# Minibinder changes against a Micropruina glycogenica protein

The target was the bacterial transcriptional activator domain-containing protein from Micropruina glycogenica.

Target sequence: MRWNPYLSSLYHSACALAEAEACYTGEVLEGEALQGEQFADQAALREECRAVHLVVLRRLVEGHAGAGNTDEALRHGLRLLRVDPYDEPTHLVLVGRLAAARRHGEALRHYRLYTARMRDLGIEPAGFPGPASPPSPS

Starting binder: SADERFLDLLADVFRDYGIERRPNPRRLRRRLRRLRRRKSPAAIYRAVNYLAWAFRNGYSEDRARRVFRAWGFSDDDIDFLFALFRYFRRR

Modelled complex:
């Protein structure tokens, strides 16, 4: 499957906005705006910044996981999962990265969390990612 | 802008969605704005990213629909998301 230019466009925009957000973090979007009309506009901007933040976090997780930087992938992935606890792709990337780093106890603990989150949604969890999986329920 | 870029891609999505006549860009923007009024940009991004991920990994459309319903998307919005994804997939 060829991955499309829509995601490439979002990635480019997210990188640019993440750099701008780093300059504006909390000062403009989170810590002020007491007037009603400005509050409505600020709320809309806050939601767009949250979207960009999630795009950036996902790209950071994928980039660090692909580079073998397990702690950085975990750092950004756990931040993403704090906002979006049911994000299946991120759960599975972190489990796979931990297993590849031979941090098997952590991988199994996170896999159990992942399966609990999927079952809360009524979704059958995927099997443990890796060559030597623990018993895989179907 | 990201909104304008998203709307441009949407115009092409309706061509792939099987709309019988040429899409009207203003109608497409209104439809997208309706979705954005009901769902945050973050929720829309999550759904699009999930579709891409699920397709890459061979998960069924039925699985994605169950996830989107659990995330609070209506069936009409879910149909629109699949149309949008199919358009991107052809590029």
């Amino acid at each position: 499957m060829r991955w499309n230019p829509y995601l490439s466009s979002l990635y480019h925009s997210a990188c640019a906005l993440a750099e701008a957000e780093a300059c504006y973090t909390g000062e403009v979007l989170e810590g002020e705006a007491l007037q009603g009309e400005q509050f409505a506009d600020q709320a809309a901007l806050r939601e767009e910044c949250r979207a960009v933040h999630l795009v950036v976090l996902r790209r950071l997780v994928e980039g660090h996981a692909g580079a073998g930087n397990t702690d950085e992938a975990l750092r950004h992935g756990l931040r993403l999962l704090r906002v979006d606890p049911y994000d299946e792709p991120t759960h599975l990337v972190l489990v796979g990265r931990l297993a590849a780093a031979r941090r098997h106890g952590e991988a199994l603990r996170h896999y159990r969390l992942y399966t609990a989150r999927m079952r809360d949604l009524g979704i059958e969890p995927a099997g443990f990612p890796g060559p030597a999986s623990p018993p895989s329920p179907s | 802008s990201a909104d304008e870029r998203f709307l441009d891609l949407l115009a092409d999505v309706f061509r792939d969605y099987g709309i019988e006549r040429r899409p009207n860009p203003r109608r497409l923007r209104r439809r997208l704005r309706r979705l954005r009024r009901r769902k945050s940009p973050a929720a829309i991004y999550r759904a699009v990213n999930y579709l891409a991920w699920a397709f890459r990994n061979g998960y069924s459309e039925d699985r994605a629909r169950r996830v989107f319903r659990a995330w609070g998307f209506s069936d009409d919005d879910i149909d629109f998301l699949f149309a949008l994804f199919r358009y991107f997939r052809r590029r």

All structures and effects on binding here are a prediction model's best guesses, not measurements.

## Candidate 1

All told, the R36->K + N49->F + Y50->K variant was predicted to bind much more weakly than the starting design, the first reference. It could not be placed reliably on the target. In the reference, R36 (helix 2) formed a salt bridge with target E48, while on helix 3, N49 lay against target R58 and Y50 hydrogen-bonded to target E88.

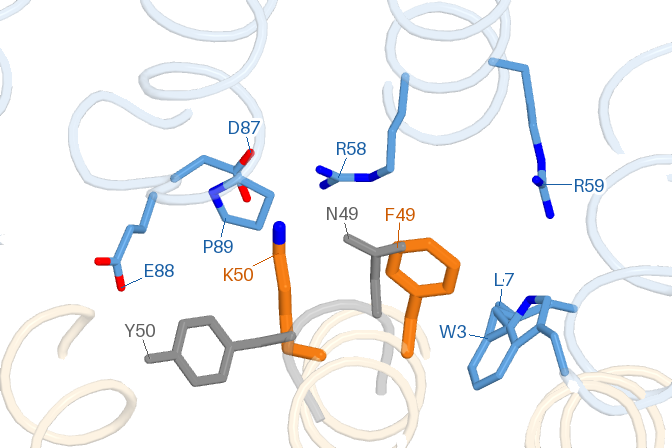
N49->F and Y50->K overlaid on the reference pose near target R58 and E88, with old side chains gray, new ones orange and target residues blue. Here and below, any dashes link polar atoms that lie close in one sampled model; only those that persist from model to model count as bonds in the text.

## Candidate 2

W53->F + D62->R + F88->L weakened predicted binding. On helix 3, the smaller F53 still met target E88, P89 and L92, but the binder shifted, parting its P41 from target E48 and loosening Y45 from target R58. Tryptophan may fill this patch better, though the two changes outside the interface could also have contributed.

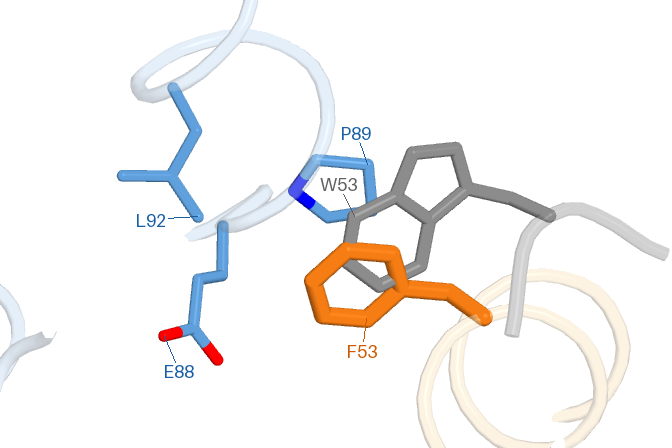
W53->F beside target E88, P89 and L92.

## Candidate 3

In the modelled complex, V48->T + Y59->I + R63->N sharply reduced affinity. No dependable binding arrangement emerged. R63 (helix 4) had paired with target E88, rested on target I123 and hydrogen-bonded to the backbone of target E124. Asparagine probably lacked the reach and charge for this. Binder V48 and Y59 had made little or no contact.

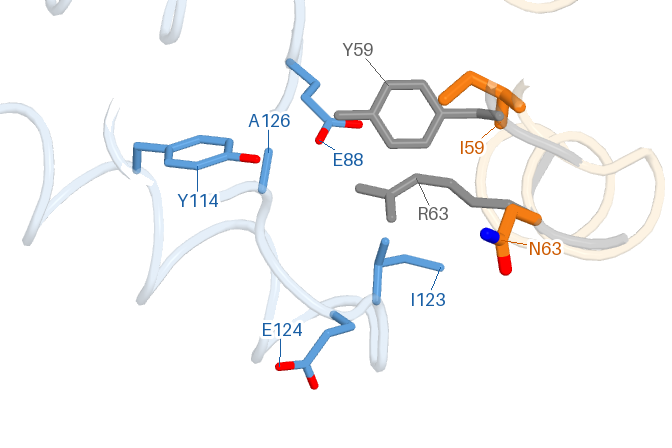
R63->N and Y59->I overlaid on the reference pose near target E88, I123, E124 and A126.

## Candidate 4

D3->E + D8->R + Y87->D had an essentially neutral influence on predicted binding, and the reference stayed. D3 (helix 1) had only grazed target E48, and none of the new side chains held a contact, which probably explains the tolerance.

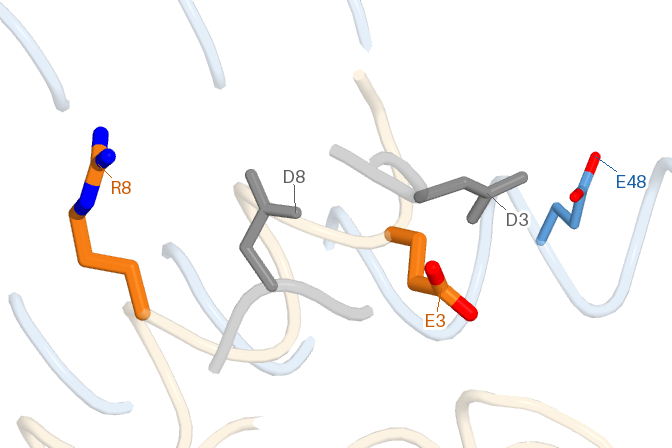
D3->E and D8->R with target E48.

## Candidate 5

The Y45->N + N49->E + W53->A + R63->Y variant was expected to bind far more weakly. Its position on the target was unresolved. Y45 (helix 3) had covered target L54 and V55 and hydrogen-bonded to target R58. Shrinking both it and W53 removed much nonpolar surface, and binder Y63 had no positive charge for target E88. These effects could not be separated.

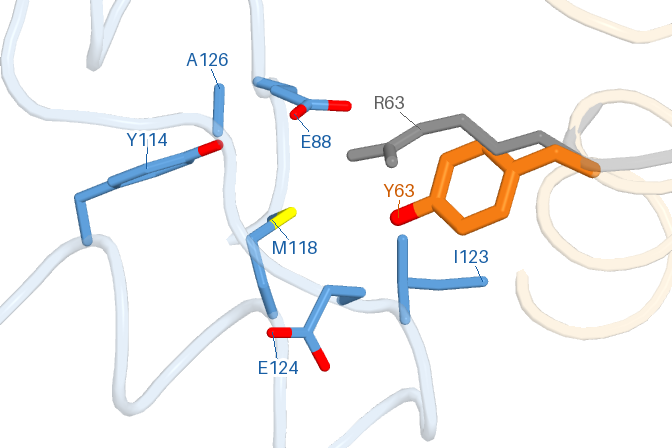
R63->Y overlaid on the reference pose near target E88, I123 and E124.

## Candidate 6

R5->Y + R46->Y + A52->L + F88->L greatly weakened predicted binding. The model found no convincing complex. Only R46 (helix 3) had held a steady contact, a salt bridge with target D84 that tyrosine cannot form.

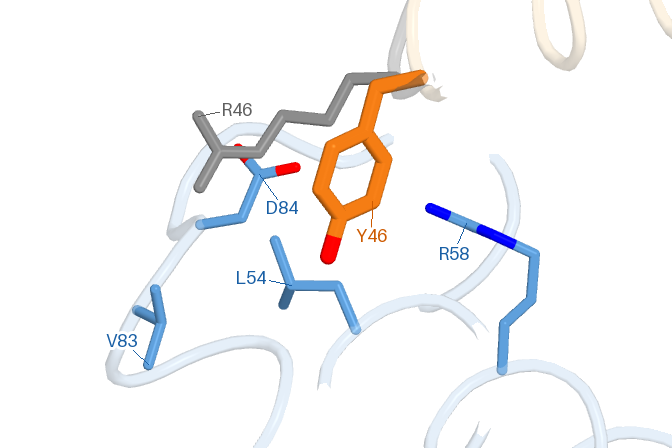
R46->Y overlaid on the reference pose near target L54, R58, V83 and D84.

## Candidate 7

R5->L + R46->K + F55->I + R89->P lowered computed affinity. Binder K46 kept the salt bridge with target D84, and L5 (helix 1) gained contact with target L10 and E48, so the contacts did not explain the decline. Proline may have disturbed the end of helix 5.

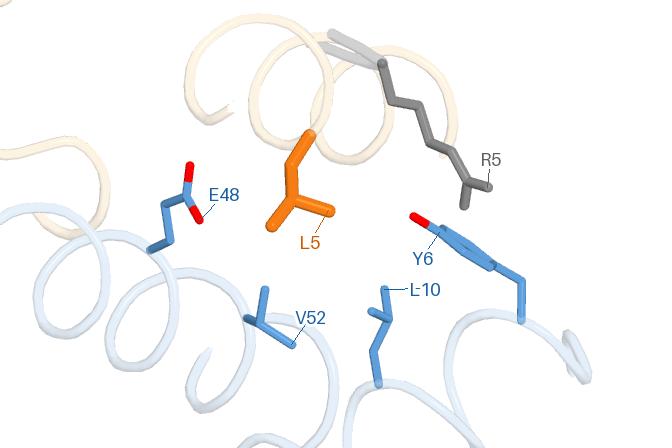
R5->L near target L10 and E48, with the old binder overlaid on the new pose.

## Candidate 8

R46->M + F55->S + F88->L heavily disfavored binding in the prediction. The binder's placement became uncertain. Methionine is long but uncharged, so it could not replace the salt bridge to target D84. Removing the phenylalanines, neither a steady contact, may also have loosened the binder's fold.

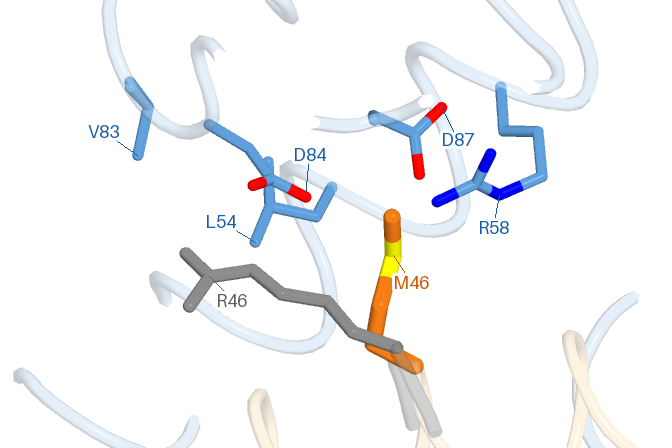
R46->M overlaid on the reference pose near target V83, D84 and D87.

## Candidate 9

Overall, the P41->E + Y45->E + R89->E variant was modelled as a much weaker binder. No credible docking remained. P41 (helix 3) had sat against target E47 and E48, which would likely repel a glutamate. Binder E45 also put a charge where a ring had covered target L54 and V55.

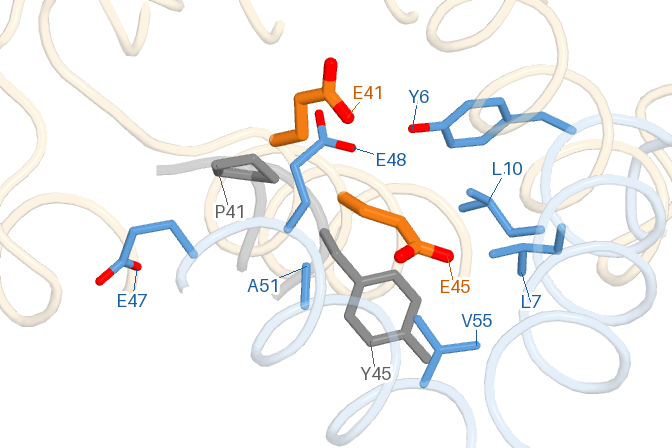
Y45->E and P41->E overlaid on the reference pose near target E47, E48, A51 and V55.

## Candidate 10

D12->S + I19->L + F80->K + L84->M strengthened predicted binding and became the reference. On helix 1, S12 hydrogen-bonded to target R59, where aspartate had made no steady contact. The other changed residues stayed off the target, and binder Y45 lost its packing against target R58. The new bond plausibly helped, but was not tested alone.

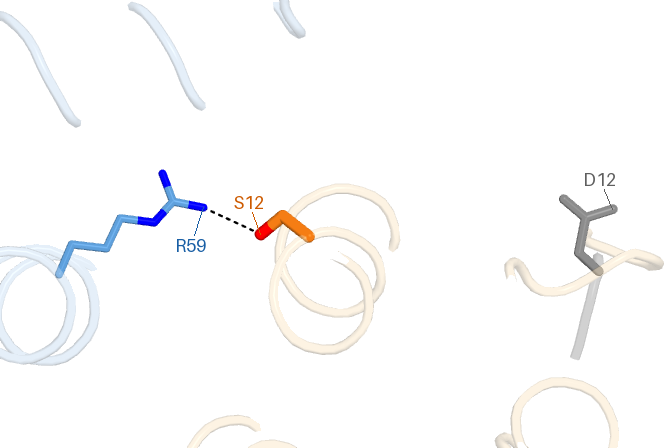
D12->S beside target R59, with the old binder overlaid on the new pose.

## Candidate 11

D8->R + S12->D + V48->L + K80->F, which undid part of candidate 10, reduced modelled affinity. Binder R8 and D12 leaned on target Y6, and binder W71 reached target L121, but the hydrogen bond to target R59 disappeared. Despite its complementary charge, aspartate seemed less suited than serine to making that bond.

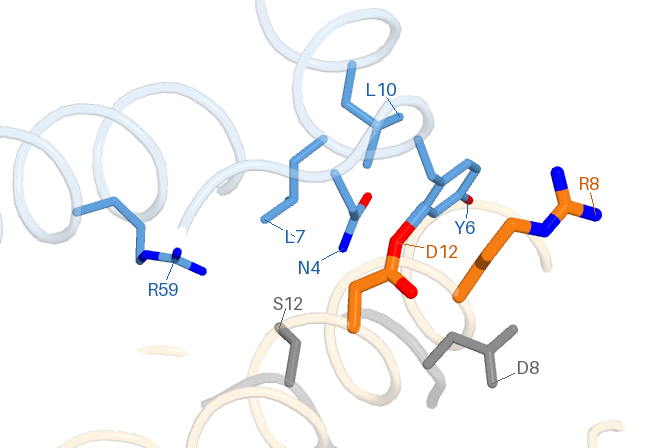
S12->D and D8->R near target Y6 and R59.

## Candidate 12

D8->E + S12->Y + R21->N + R63->Q strongly disfavored predicted binding. The complex was too uncertain to read contacts from. Bulky tyrosine replaced the serine that had bonded to target R59, and neutral glutamine could not form a salt bridge with target E88. Either could have mattered.

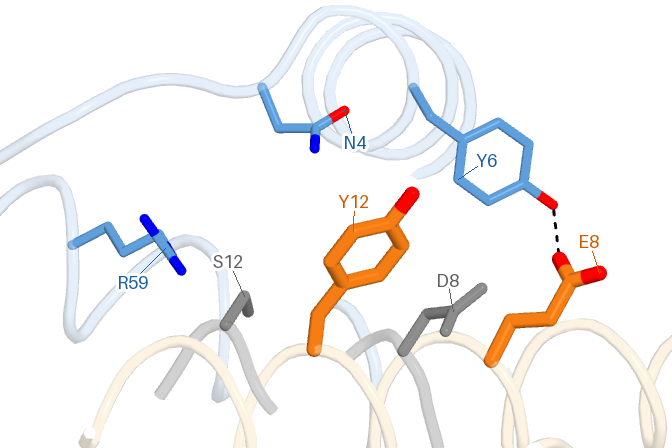
S12->Y and D8->E near target N4, Y6 and R59.

## Candidate 13

The L9->M + S12->D + A70->D variant was computed to bind much more weakly. On helix 1, L9 had rested on target V55, whereas M9 only brushed target S13, and D12 again traded target R59 for Y6. D70 (helix 4) put a charge against nonpolar target L121. The binder shifted, gaining a hydrogen bond from Y17 to target E62 but losing the packing of R46 on target D84 and of N49 on target R58.

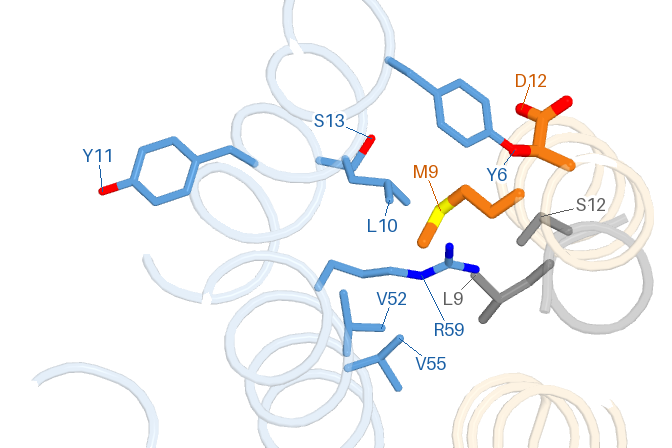
L9->M and S12->D near target Y6, S13, V55 and R59.

## Candidate 14

D8->R + P41->K + G58->P weakened expected binding severely. No trustworthy arrangement was found. P41 had touched target E47, and lysine's charge should suit that neighbor, so charge did not explain the result. Proline in place of the flexible loop glycine may have strained the binder.

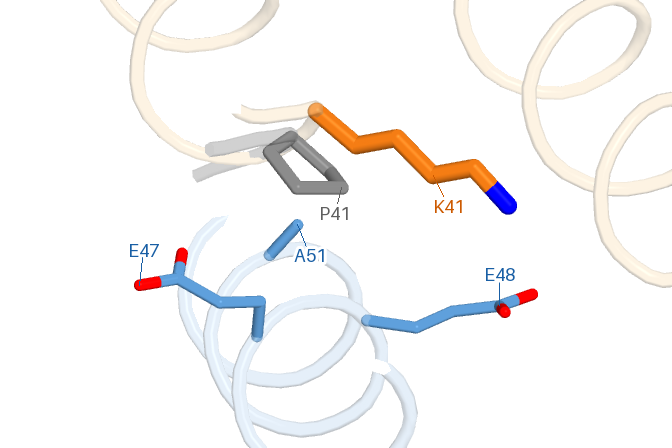
P41->K near target E47, E48 and A51.

## Candidate 15

A11->Q + P41->Y + F85->E enhanced predicted affinity and became the reference. Binder Y41 lay across target E47 and E48 and added a backbone hydrogen bond to E47. Binder V13 also gained target V55, and R46 gained target L54. The broad ring may have seated the binder better, although Q11 and E85, both off the interface, could have contributed.

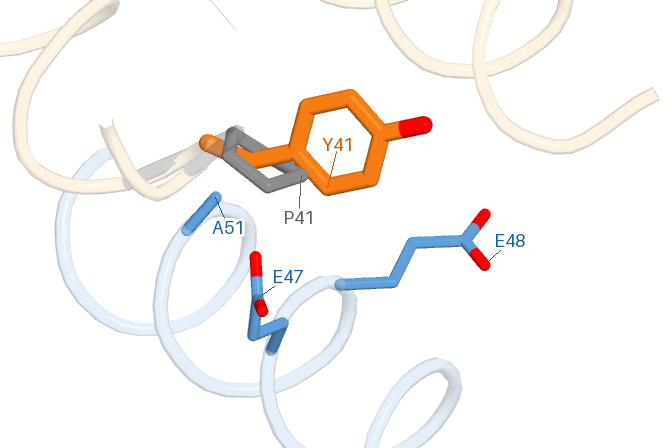
P41->Y beside target E47, E48 and A51.

## Candidate 16

L9->Q + Y17->L + Y59->F + R66->P markedly disfavored modelled binding. The binder docked differently, with P66 against target I123. L9 had nestled among target A51, V52 and V55, a nonpolar patch ill suited to glutamine, and Q9 only skimmed target Y11. Proline may also have distorted helix 4. Positions 17 and 59 had offered only faint contacts.

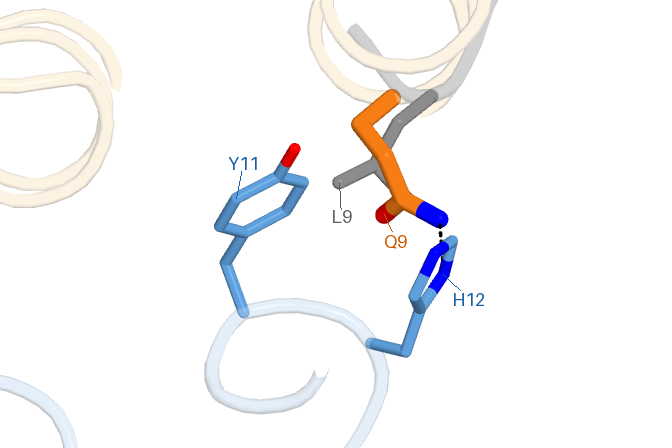
L9->Q near target Y11 and H12, with the old binder overlaid on the new pose.

## Candidate 17

All told, the R5->E + A42->D + N49->L variant was predicted to bind far more weakly. The model could not settle on a placement. In this reference, R5 formed a salt bridge with target E48, so glutamate likely turned attraction into repulsion. Binder D42 brought charge near target A51 and L54, and L49 removed a polar group beside target R58.

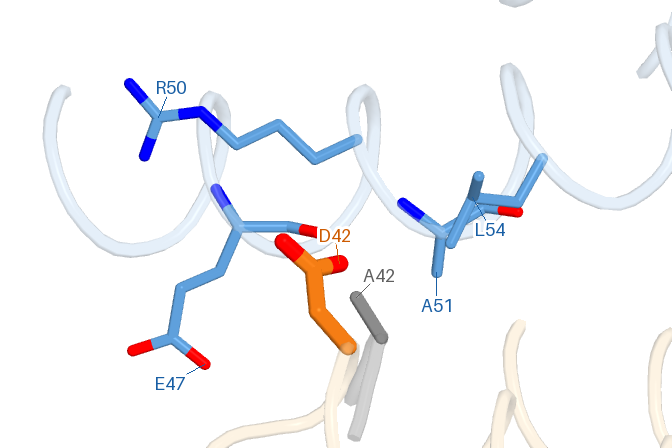
A42->D overlaid on the reference pose near target E47, R50, A51 and L54.

## Candidate 18

K39->Q + V48->M + Y87->E strengthened predicted binding and became the reference. None of these loop, helix 3 and helix 5 positions held a target contact, so the effect was presumably indirect. Binder D16 gained a salt bridge with target R58, and N49 switched from packing against that arginine to hydrogen-bonding with it. Binder Y50 lost its hydrogen bond to target E88.

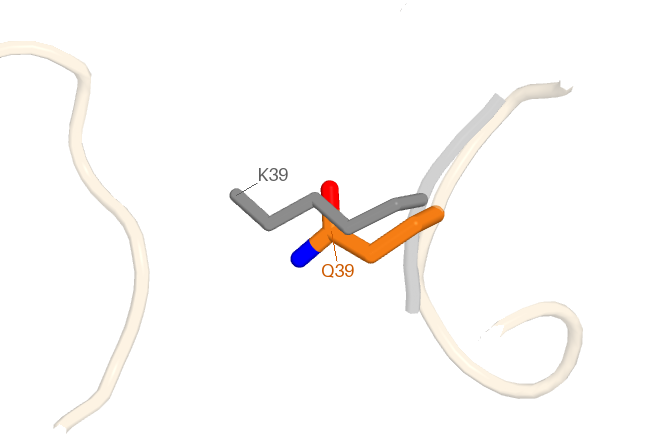
K39->Q, with no target residue close enough to be drawn.

## What the predictions favor

Candidate 18, carrying the changes from candidates 10 and 15, was the best design. It had a confidently modelled interface and was predicted to bind far better than the start.

Final binder: SADERFLDLLQSVFRDYGLERRPNPRRLRRRLRRLRRRQSYAAIYRAMNYLAWAFRNGYSEDRARRVFRAWGFSDDDIDKLFAMEREFRRR

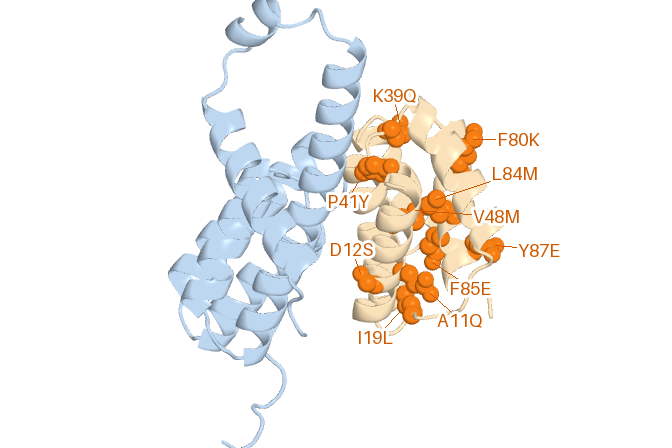
The final complex, with the target pale blue, the binder pale orange and side chains that differ from the start as orange spheres.

The predictions favored nonpolar cover for target A51, V52, L54 and V55, supplied by binder F6, L9, V13 and Y45. Large rings suited binder position 41, over target E47 and E48, and position 53, over target E88, P89 and L92. Small nonpolar V67 and A70 met target I123 and L121.

Around these patches, they favored binder arginines at 5, 46 and 63, paired with target E48, D84 and E88 respectively. Target R58 and R59 took polar or acidic partners: binder Y45 and N49 for R58, S12 for R59, and D16 for both.

Since changes always came in groups, the warnings are inferences. The predictions argued against removing those arginines, replacing binder L9, S12, Y45 or N49, shrinking W53, putting acids at binder positions 41, 42 or 70, and introducing prolines.